User: The target is an acylphosphatase from Gammaproteobacteria, with this sequence: MDEKLNSSNKPIIVRRFIVSGKVQGVFFRTSTREQALSRNLSGYAKNLHSGQVEVLAQGDPELIEELFQWLHLGPKLARVDSVIEVGAGCELELEGFKIF

The starting minibinder, 93 residues long, is: NNEEEEAKLLKLIFEELAEILMEELDEIEKEKEYEDENFKEFAEIIKELKSIARIYRELPEDEINESILEDMRYVLKEGIREVKELYKEKLNQ

This is the structural model for those sequences.
Amino acid sequence: MDEKLNSSNKPIIVRRFIVSGKVQGVFFRTSTREQALSRNLSGYAKNLHSGQVEVLAQGDPELIEELFQWLHLGPKLARVDSVIEVGAGCELELEGFKIF
Amino acid sequence: NNEEEEAKLLKLIFEELAEILMEELDEIEKEKEYEDENFKEFAEIIKELKSIARIYRELPEDEINESILEDMRYVLKEGIREVKELYKEKLNQ
């Protein structure tokens, strides 16, 4: 058996974050999608009724960490006050990066 | 269909708005000499709106759904509101 065939050996994990601040109505979900897709991450960005944004990202652990760091900055229109990681729950098959 | 027509309209509005605002920004920068903190915030918002317009222009039509359309509408409305509020503050000084 070789480990290089078809690239199917890439580690895939799921992480979930709650982003607080002025993060709704400021292009945050779409910017997050662009950042995630550029890193081949799947998942979603969802507006919560609390005014926070929930971000779930699935993919390469290192690239999810890069997204996590970016989430602390956000797009220029946003003001990010905090990003906390919460439990991801069950691992899911996710295609693309959606906005809710 | 109506979603495709609205997406085309919103993309056009974002493009035209971004161009107009960038031209205004360039003229204001020539006059203001760079040190006004309210002007810096104004400039950053306009540059962000230009980046947003580019990203929406580049979205494939088959990836634009109602959720994305709602985001585009909301961003346009809030972006215009932010620009108007900062410009109003400048005029009242």

What site does it occupy?

Advisor: The site spans the target's Gly25 to Phe27 loop, helical residues Arg29 to Glu34, the Pro75 to Leu77 loop, and strand residues Lys22, Ile99 and Phe100. The binder's Ile52, Ile55, Tyr56 and Val75 gather around target Phe27, while its Asp71 and Glu63 pair with target Arg29 and Arg33. All structures and binding effects here are computed predictions, not measurements.

User: Does mutating the binder's Val75 to Gly, in helix 3, tighten its hold?

Advisor: Seemingly yes, by a large predicted margin. Val75 packs against target Phe27, whereas glycine only grazes it, Gly25 and Leu77. Binder Ile55 loses Phe27, but Phe14 and Leu49 now reach it, and Glu48 gains a hydrogen bond to the target's Leu77 backbone. Removing the side chain probably lets the ring settle deeper between the helices. This mutant becomes the template.

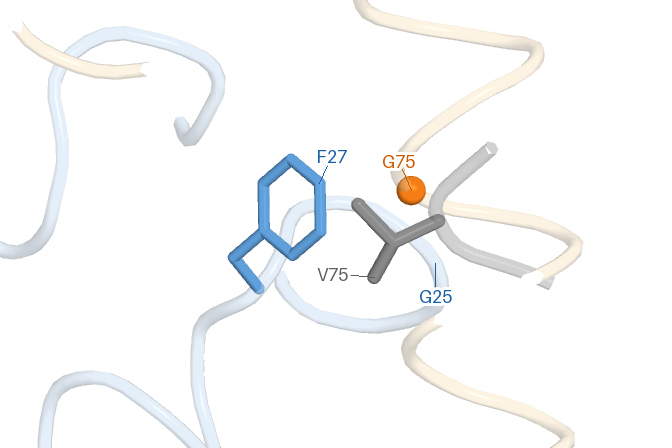
Val75 to Gly near Gly25 and Phe27, with the old side chain gray, the new residue orange and target residues blue. In every panel, a dashed line is a polar contact in that particular model; the text goes by what most predictions agree on, which may be fewer bonds.

User: What happens to binding with Tyr56 to Leu in helix 2?

Advisor: Predicted binding deteriorates sharply. Tyrosine lies against target Phe27 and Thr30 and hydrogen bonds to Thr30, while leucine keeps no stable contact. It presumably lacks the necessary reach and polar tip.

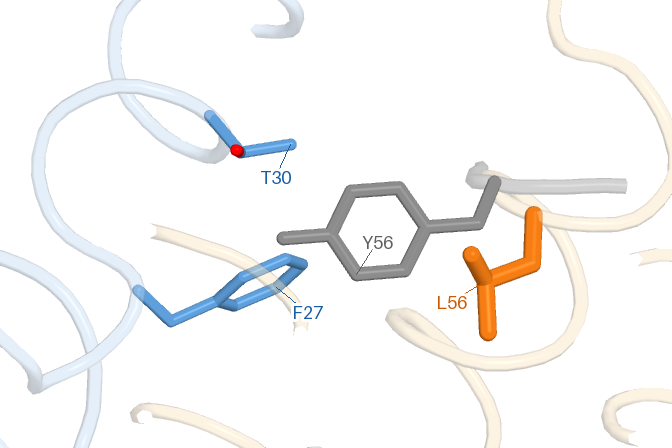
Tyr56 to Leu beside target Phe27 and Thr30.

User: Is Glu63 to Leu, together with Asp71 to Met, deleterious?

Advisor: Yes, severely so in the prediction, which finds no reliable binding arrangement. In the template, loop residue Glu63 pairs with target Arg33, and helix 3's Asp71 pairs with Arg29 and hydrogen bonds to Thr30 and its backbone. Hydrophobic replacements cannot form these salt bridges, though neither mutation can be blamed individually.

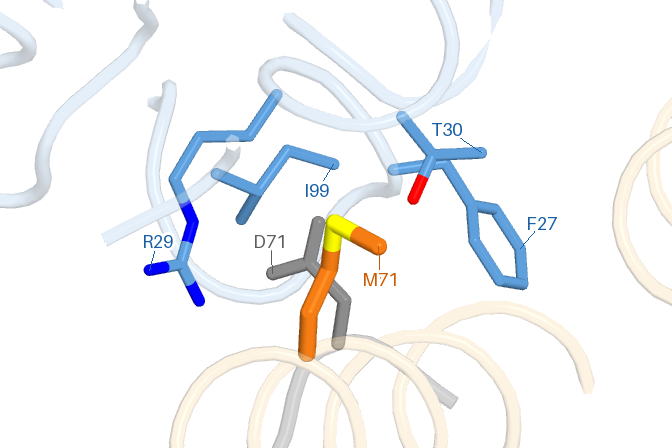
Asp71 to Met, overlaid on the template's pose, with target Phe27, Arg29, Thr30 and Ile99.

User: Does Pro60 to Gln, in the loop after helix 2, represent an improvement?

Advisor: No, a large predicted regression, with no dependable placement on the target. Proline merely brushes target Arg33, so contacts explain little. Its rigidity may help shape the loop.

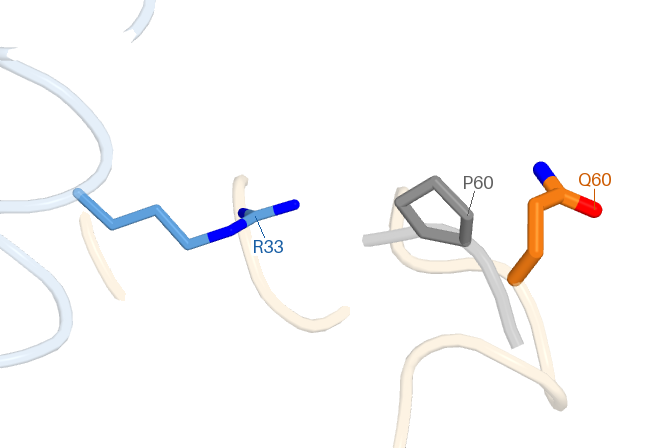
Pro60 to Gln near target Arg33.

User: Does the Tyr74 to Gln mutant, changed in helix 3, hold on more tightly?

Advisor: Seemingly not; its modelled grip loosens. Glutamine packs against target Gly25, which tyrosine only skims. Binder Arg54 gains a salt bridge to Glu34, and Ser67 gains hydrogen bonds to Arg29 and the Phe100 backbone. However, Ser67 stops packing against target Ile99, and Asp71 against Arg29. Those losses may outweigh the gains.

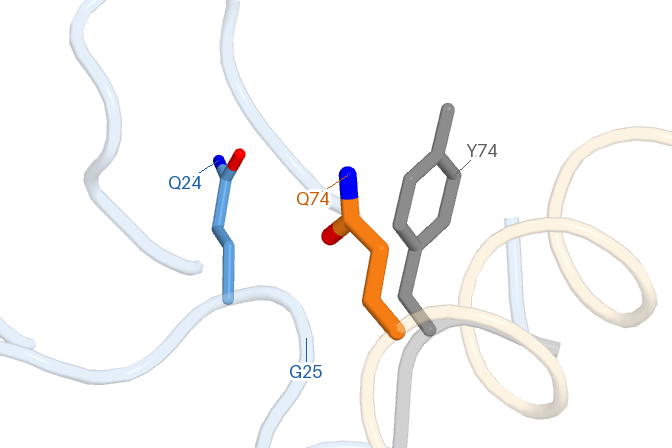
Tyr74 to Gln beside target Gln24 and Gly25.

User: What happens when the binder carries Tyr56 to Val?

Advisor: Predicted binding falls steeply, and no convincing complex emerges. Like leucine, valine has neither ring nor hydroxyl, suggesting that hydrophobicity alone cannot replace tyrosine's fit against target Phe27 and Thr30.

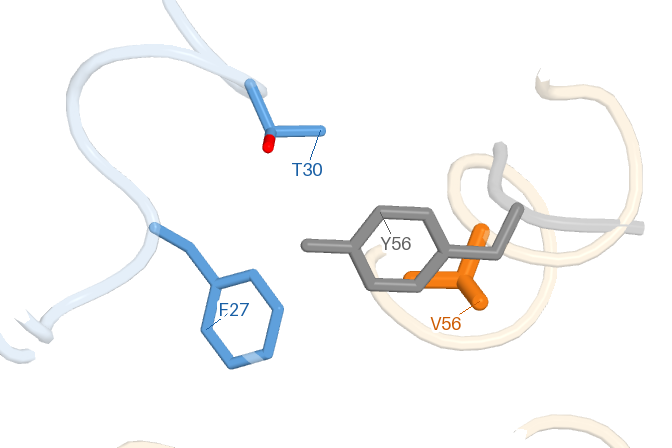
Tyr56 to Val beside target Phe27 and Thr30.

User: Is Glu70 to Leu plus Asp71 to Leu deleterious?

Advisor: Yes, the predicted harm is large, and the binder's placement becomes uncertain. Both helix 3 carboxylates form salt bridges with target Arg29 in the template. Leucines would leave that charge without these partners and remove Asp71's hydrogen bonds to Thr30, although the separate costs are unknown.

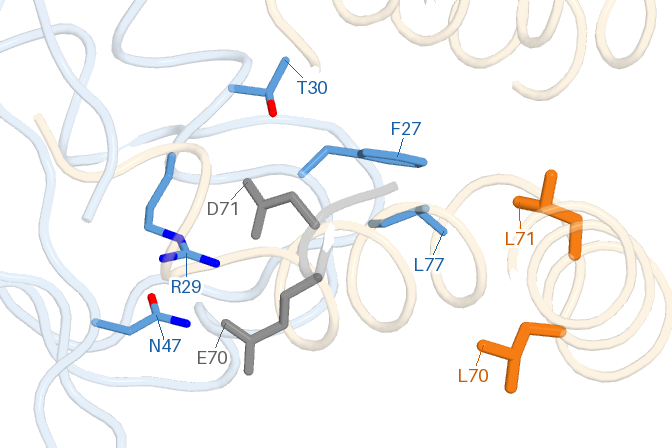
Glu70 to Leu and Asp71 to Leu, overlaid on the template's pose, with target Phe27, Arg29, Thr30, Asn47 and Leu77.

User: Is Ile52 to His, in helix 2, an improvement?

Advisor: No, a major regression in predicted binding. Histidine retains isoleucine's contact with target Phe27 and adds hydrogen bonds to Thr30 and Ser31, while binder Glu41 gains a salt bridge to Lys76. But Tyr56 loses its hydrogen bond to target Thr30, and the packing of Ser67 on Ile99 and Asp71 on Arg29 disappears. A polar ring here probably unsettles the surrounding fit.

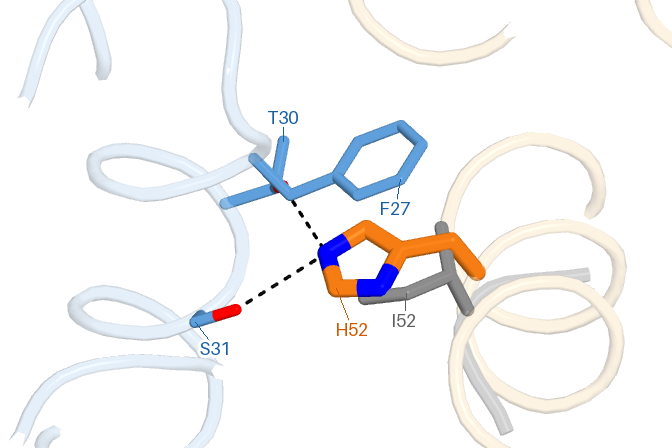
Ile52 to His among target Phe27, Thr30 and Ser31.

User: Does Leu49 to Tyr, also in helix 2, give a tighter hold?

Advisor: Seemingly not; the computed grip is much looser. Leucine contacts target Phe27, and tyrosine reaches Leu77 as well. Despite new contacts with target Arg29, Arg33 and Glu34, binder Glu48 loses Pro75 and its bond to the Leu77 backbone, and Tyr56 loses its bond to Thr30. The bulkier ring may push the partners out of register.

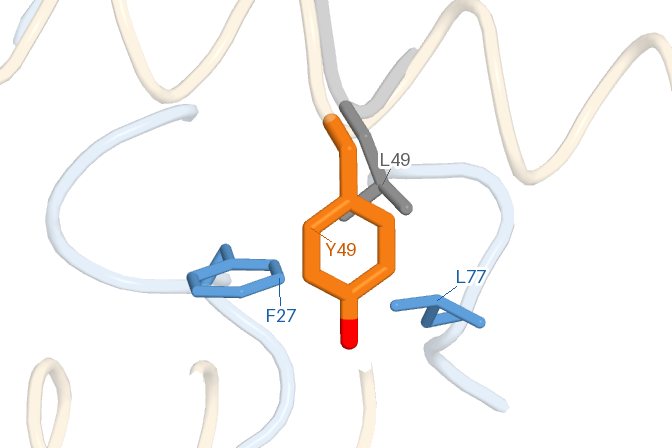
Leu49 to Tyr beside target Phe27 and Leu77.

User: What happens with Glu48 to His in helix 2, combined with Glu63 to Asp?

Advisor: Binding is predicted to deteriorate. Histidine rests against target Lys76 and Leu77, but loses glutamate's hydrogen bonds to their backbone and its contact with Pro75. Asp63 keeps the salt bridge to target Arg33 and adds Lys98, while binder Glu41 and Ile45 pick up Lys76. The lost backbone bonds are a plausible cause, though the mutations are not separated.

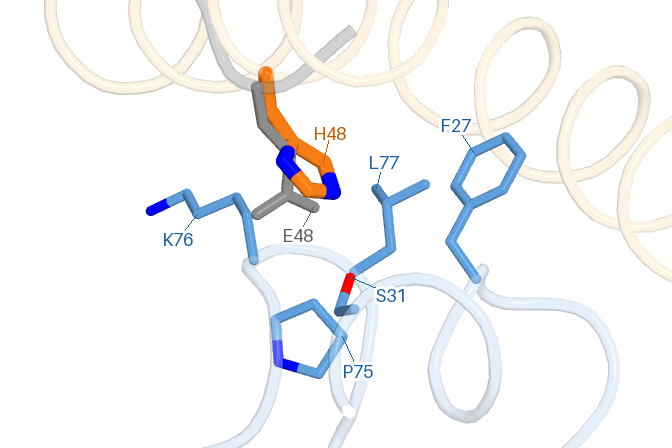
Glu48 to His with target Phe27, Ser31, Pro75, Lys76 and Leu77.

User: Is Gly79 to Glu, in helix 3, deleterious?

Advisor: Yes, strongly, according to a prediction that yields no trustworthy complex. Glycine lightly touches target Leu77, and a long, charged side chain probably fits poorly beside that hydrophobic residue.

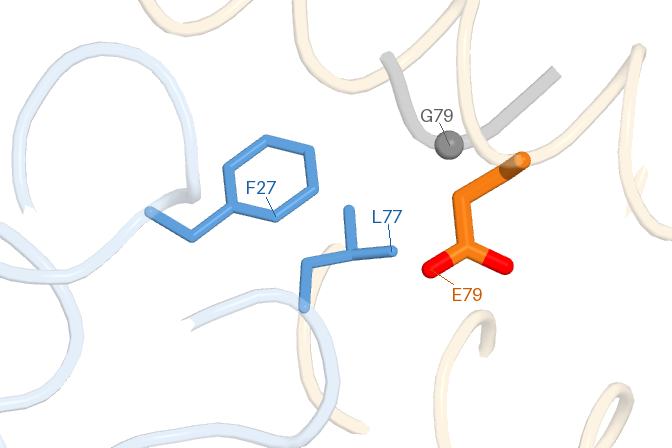
Gly79 to Glu near target Phe27 and Leu77.

User: Does Leu59 to Met in the loop, with Glu78 to Asp in helix 3, improve things?

Advisor: No, the model gives a regression. Methionine packs against target Arg33, which leucine only brushes. But Asp78 loses glutamate's packing and salt bridge with target Lys22, merely grazing Gly25, and binder Asp71 loses its packing on Arg29 and a hydrogen bond to Thr30. Aspartate may be too short, though methionine could also contribute.

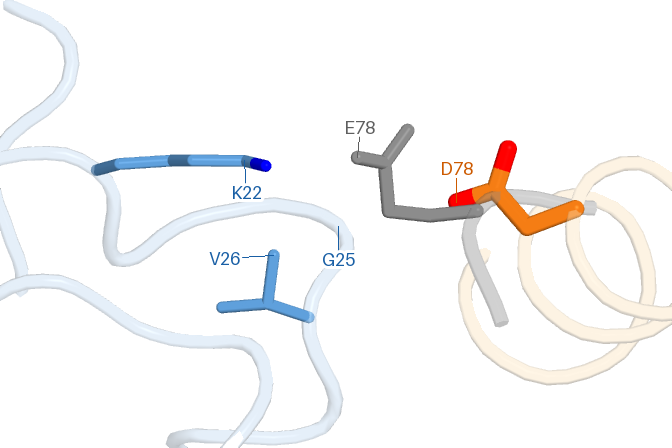
Glu78 to Asp near target Lys22, Gly25 and Val26.

User: Does Phe14 to Lys in helix 1, with Glu48 to Asp, strengthen the hold?

Advisor: Seemingly not; the predicted grip is far weaker, with no well-defined binding position. Lysine puts a charge where phenylalanine meets target Phe27, and aspartate may fall short of the Lys76 and Leu77 backbone that glutamate bonds to. Either could be responsible.

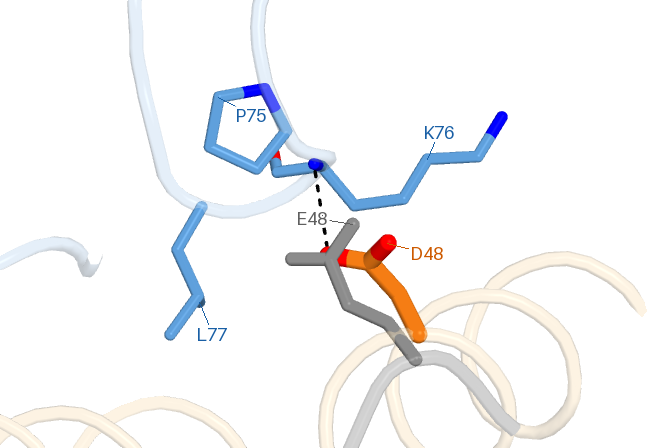
Glu48 to Asp near target Pro75, Lys76 and Leu77.

User: What happens with Phe14 to Glu and Leu59 to Tyr?

Advisor: Modelled binding deteriorates greatly. Tyr59 packs against target Arg33 and Ile99, but Glu14 gives up phenylalanine's contact with Phe27. Binder Ser67 gains a hydrogen bond to Arg29 while losing Ile99, and Glu48 loses its bond to the Leu77 backbone. Both mutants with a charge at position 14 fare badly, which suggests it needs a hydrophobic residue, although each carries another mutation.

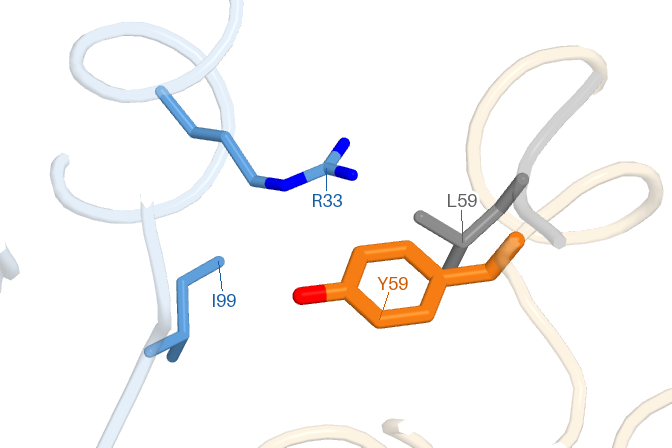
Leu59 to Tyr beside target Arg33 and Ile99.

User: Is Asn65 to Trp, in the loop before helix 3, deleterious?

Advisor: Yes, very deleterious in the prediction, leaving no credible docked arrangement. Asparagine hydrogen bonds to the backbone of target Ile99, and tryptophan probably cannot reproduce that compact polar contact.

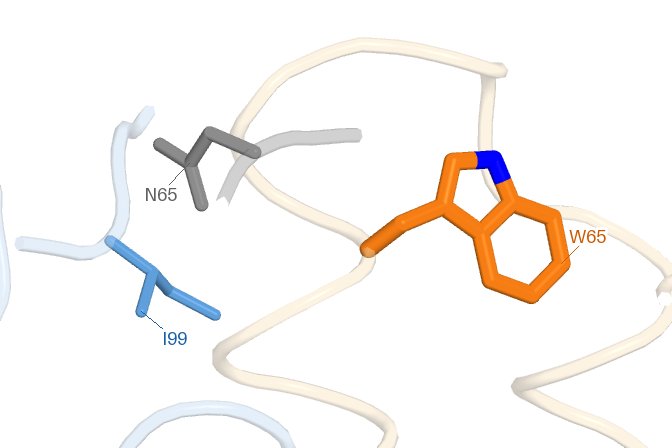
Asn65 to Trp, overlaid on the template's pose, beside target Ile99.

User: Is Asn65 to Met, with Ile68 to Leu in helix 3, an improvement?

Advisor: No, a large computed regression, again without a reliable placement. Methionine lacks the amide that bonds to target Ile99, while leucine reshapes a side chain packed against the same residue. Losing asparagine fits the tryptophan result, but Leu68 may share the blame.

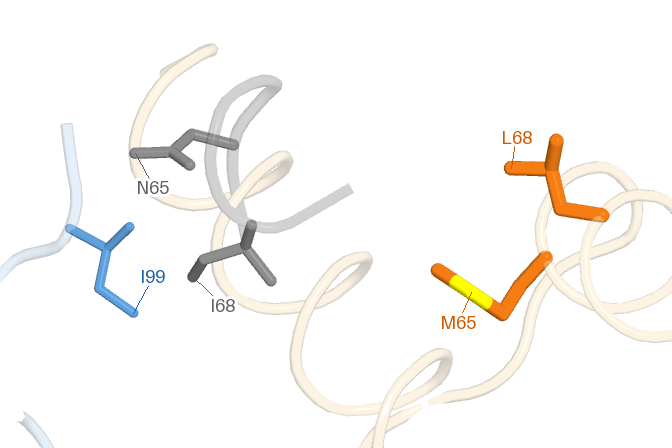
Asn65 to Met and Ile68 to Leu, overlaid on the template's pose, beside target Ile99.

User: Does the Leu49 to Ile mutant hold on more tightly?

Advisor: Seemingly not; its predicted grip stays similar, so the template is unchanged. Isoleucine makes no steady contact with target Phe27, so leucine's contact appears dispensable. Given the tyrosine result, avoiding extra bulk may matter more here.

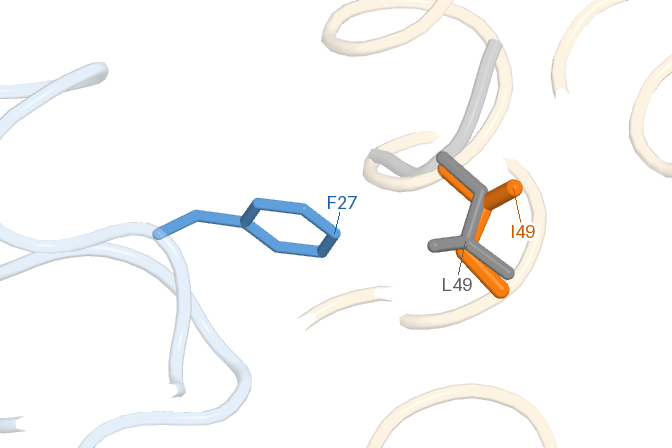
Leu49 to Ile near target Phe27.

User: What happens with Glu23 to Lys in helix 1, plus Gly79 to Ala?

Advisor: Binding is predicted to improve, and this mutant becomes the template. Neither residue at position 23 keeps contact with the target. Alanine lightly touches target Phe27 as well as the Leu77 that glycine brushes. Its methyl group may fit where glutamate cannot and steady the helix, but these faint contacts do not settle which mutation helps.

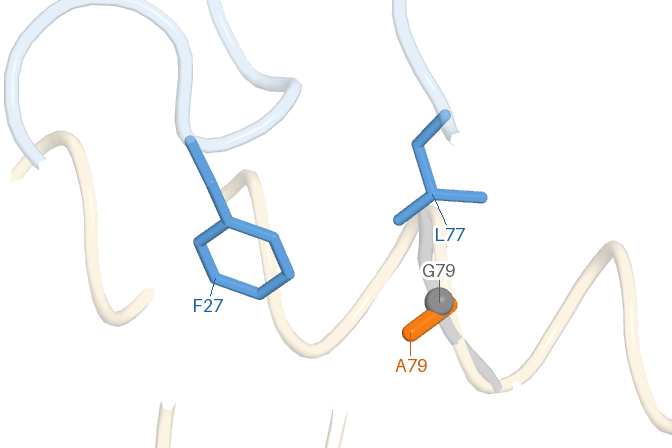
Gly79 to Ala near target Phe27 and Leu77.

User: Which design comes out best overall?

Advisor: The one carrying Glu23 to Lys, Val75 to Gly and Gly79 to Ala, which has a confidently modelled interface and far better predicted binding than the start: NNEEEEAKLLKLIFEELAEILMKELDEIEKEKEYEDENFKEFAEIIKELKSIARIYRELPEDEINESILEDMRYGLKEAIREVKELYKEKLNQ

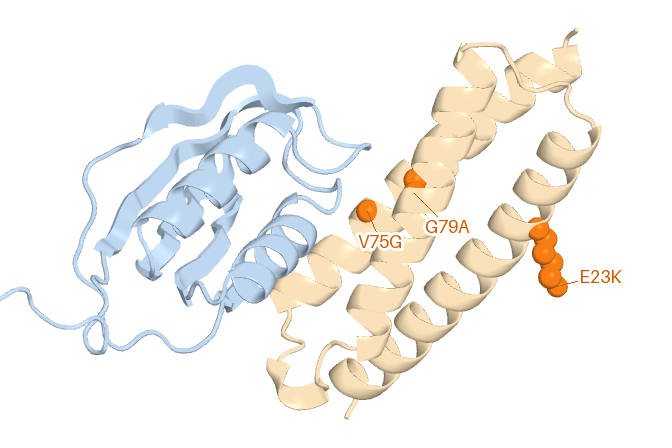
The final complex, with the target pale blue, the binder pale orange and side chains differing from the start as orange spheres.

User: What does this target want from a binder?

Advisor: The predictions favor a roomy hydrophobic pocket for target Phe27, lined by binder Phe14, Ile52 and Tyr56, with glycine at 75. Leucine or isoleucine suits position 49, and small, uncharged residues suit 79.

Around that pocket, they favor precisely placed polar groups. Binder Tyr56 and Asp71 hydrogen bond to target Thr30, Glu70 and Asp71 pair with Arg29, and Glu78 reaches Lys22. Glu48 bonds to the target's Lys76 and Leu77 backbone, and Asn65 to that of Ile99, against which Ile68 packs. Pro60 and Tyr74 also appear worth keeping. The final model adds salt bridges from binder Glu44 to Lys76 and Arg54 to Glu34, neither tested by mutation.

They disfavor crowding the pocket or putting charges in it, swapping Tyr56 for an aliphatic residue, and replacing polar anchors with hydrophobic ones. Shortening Glu48 or Glu78 also looks risky, although evidence for the acidic positions comes only from paired mutations. Extra contacts tend not to help predicted binding when established ones are lost around this pocket and its polar rim.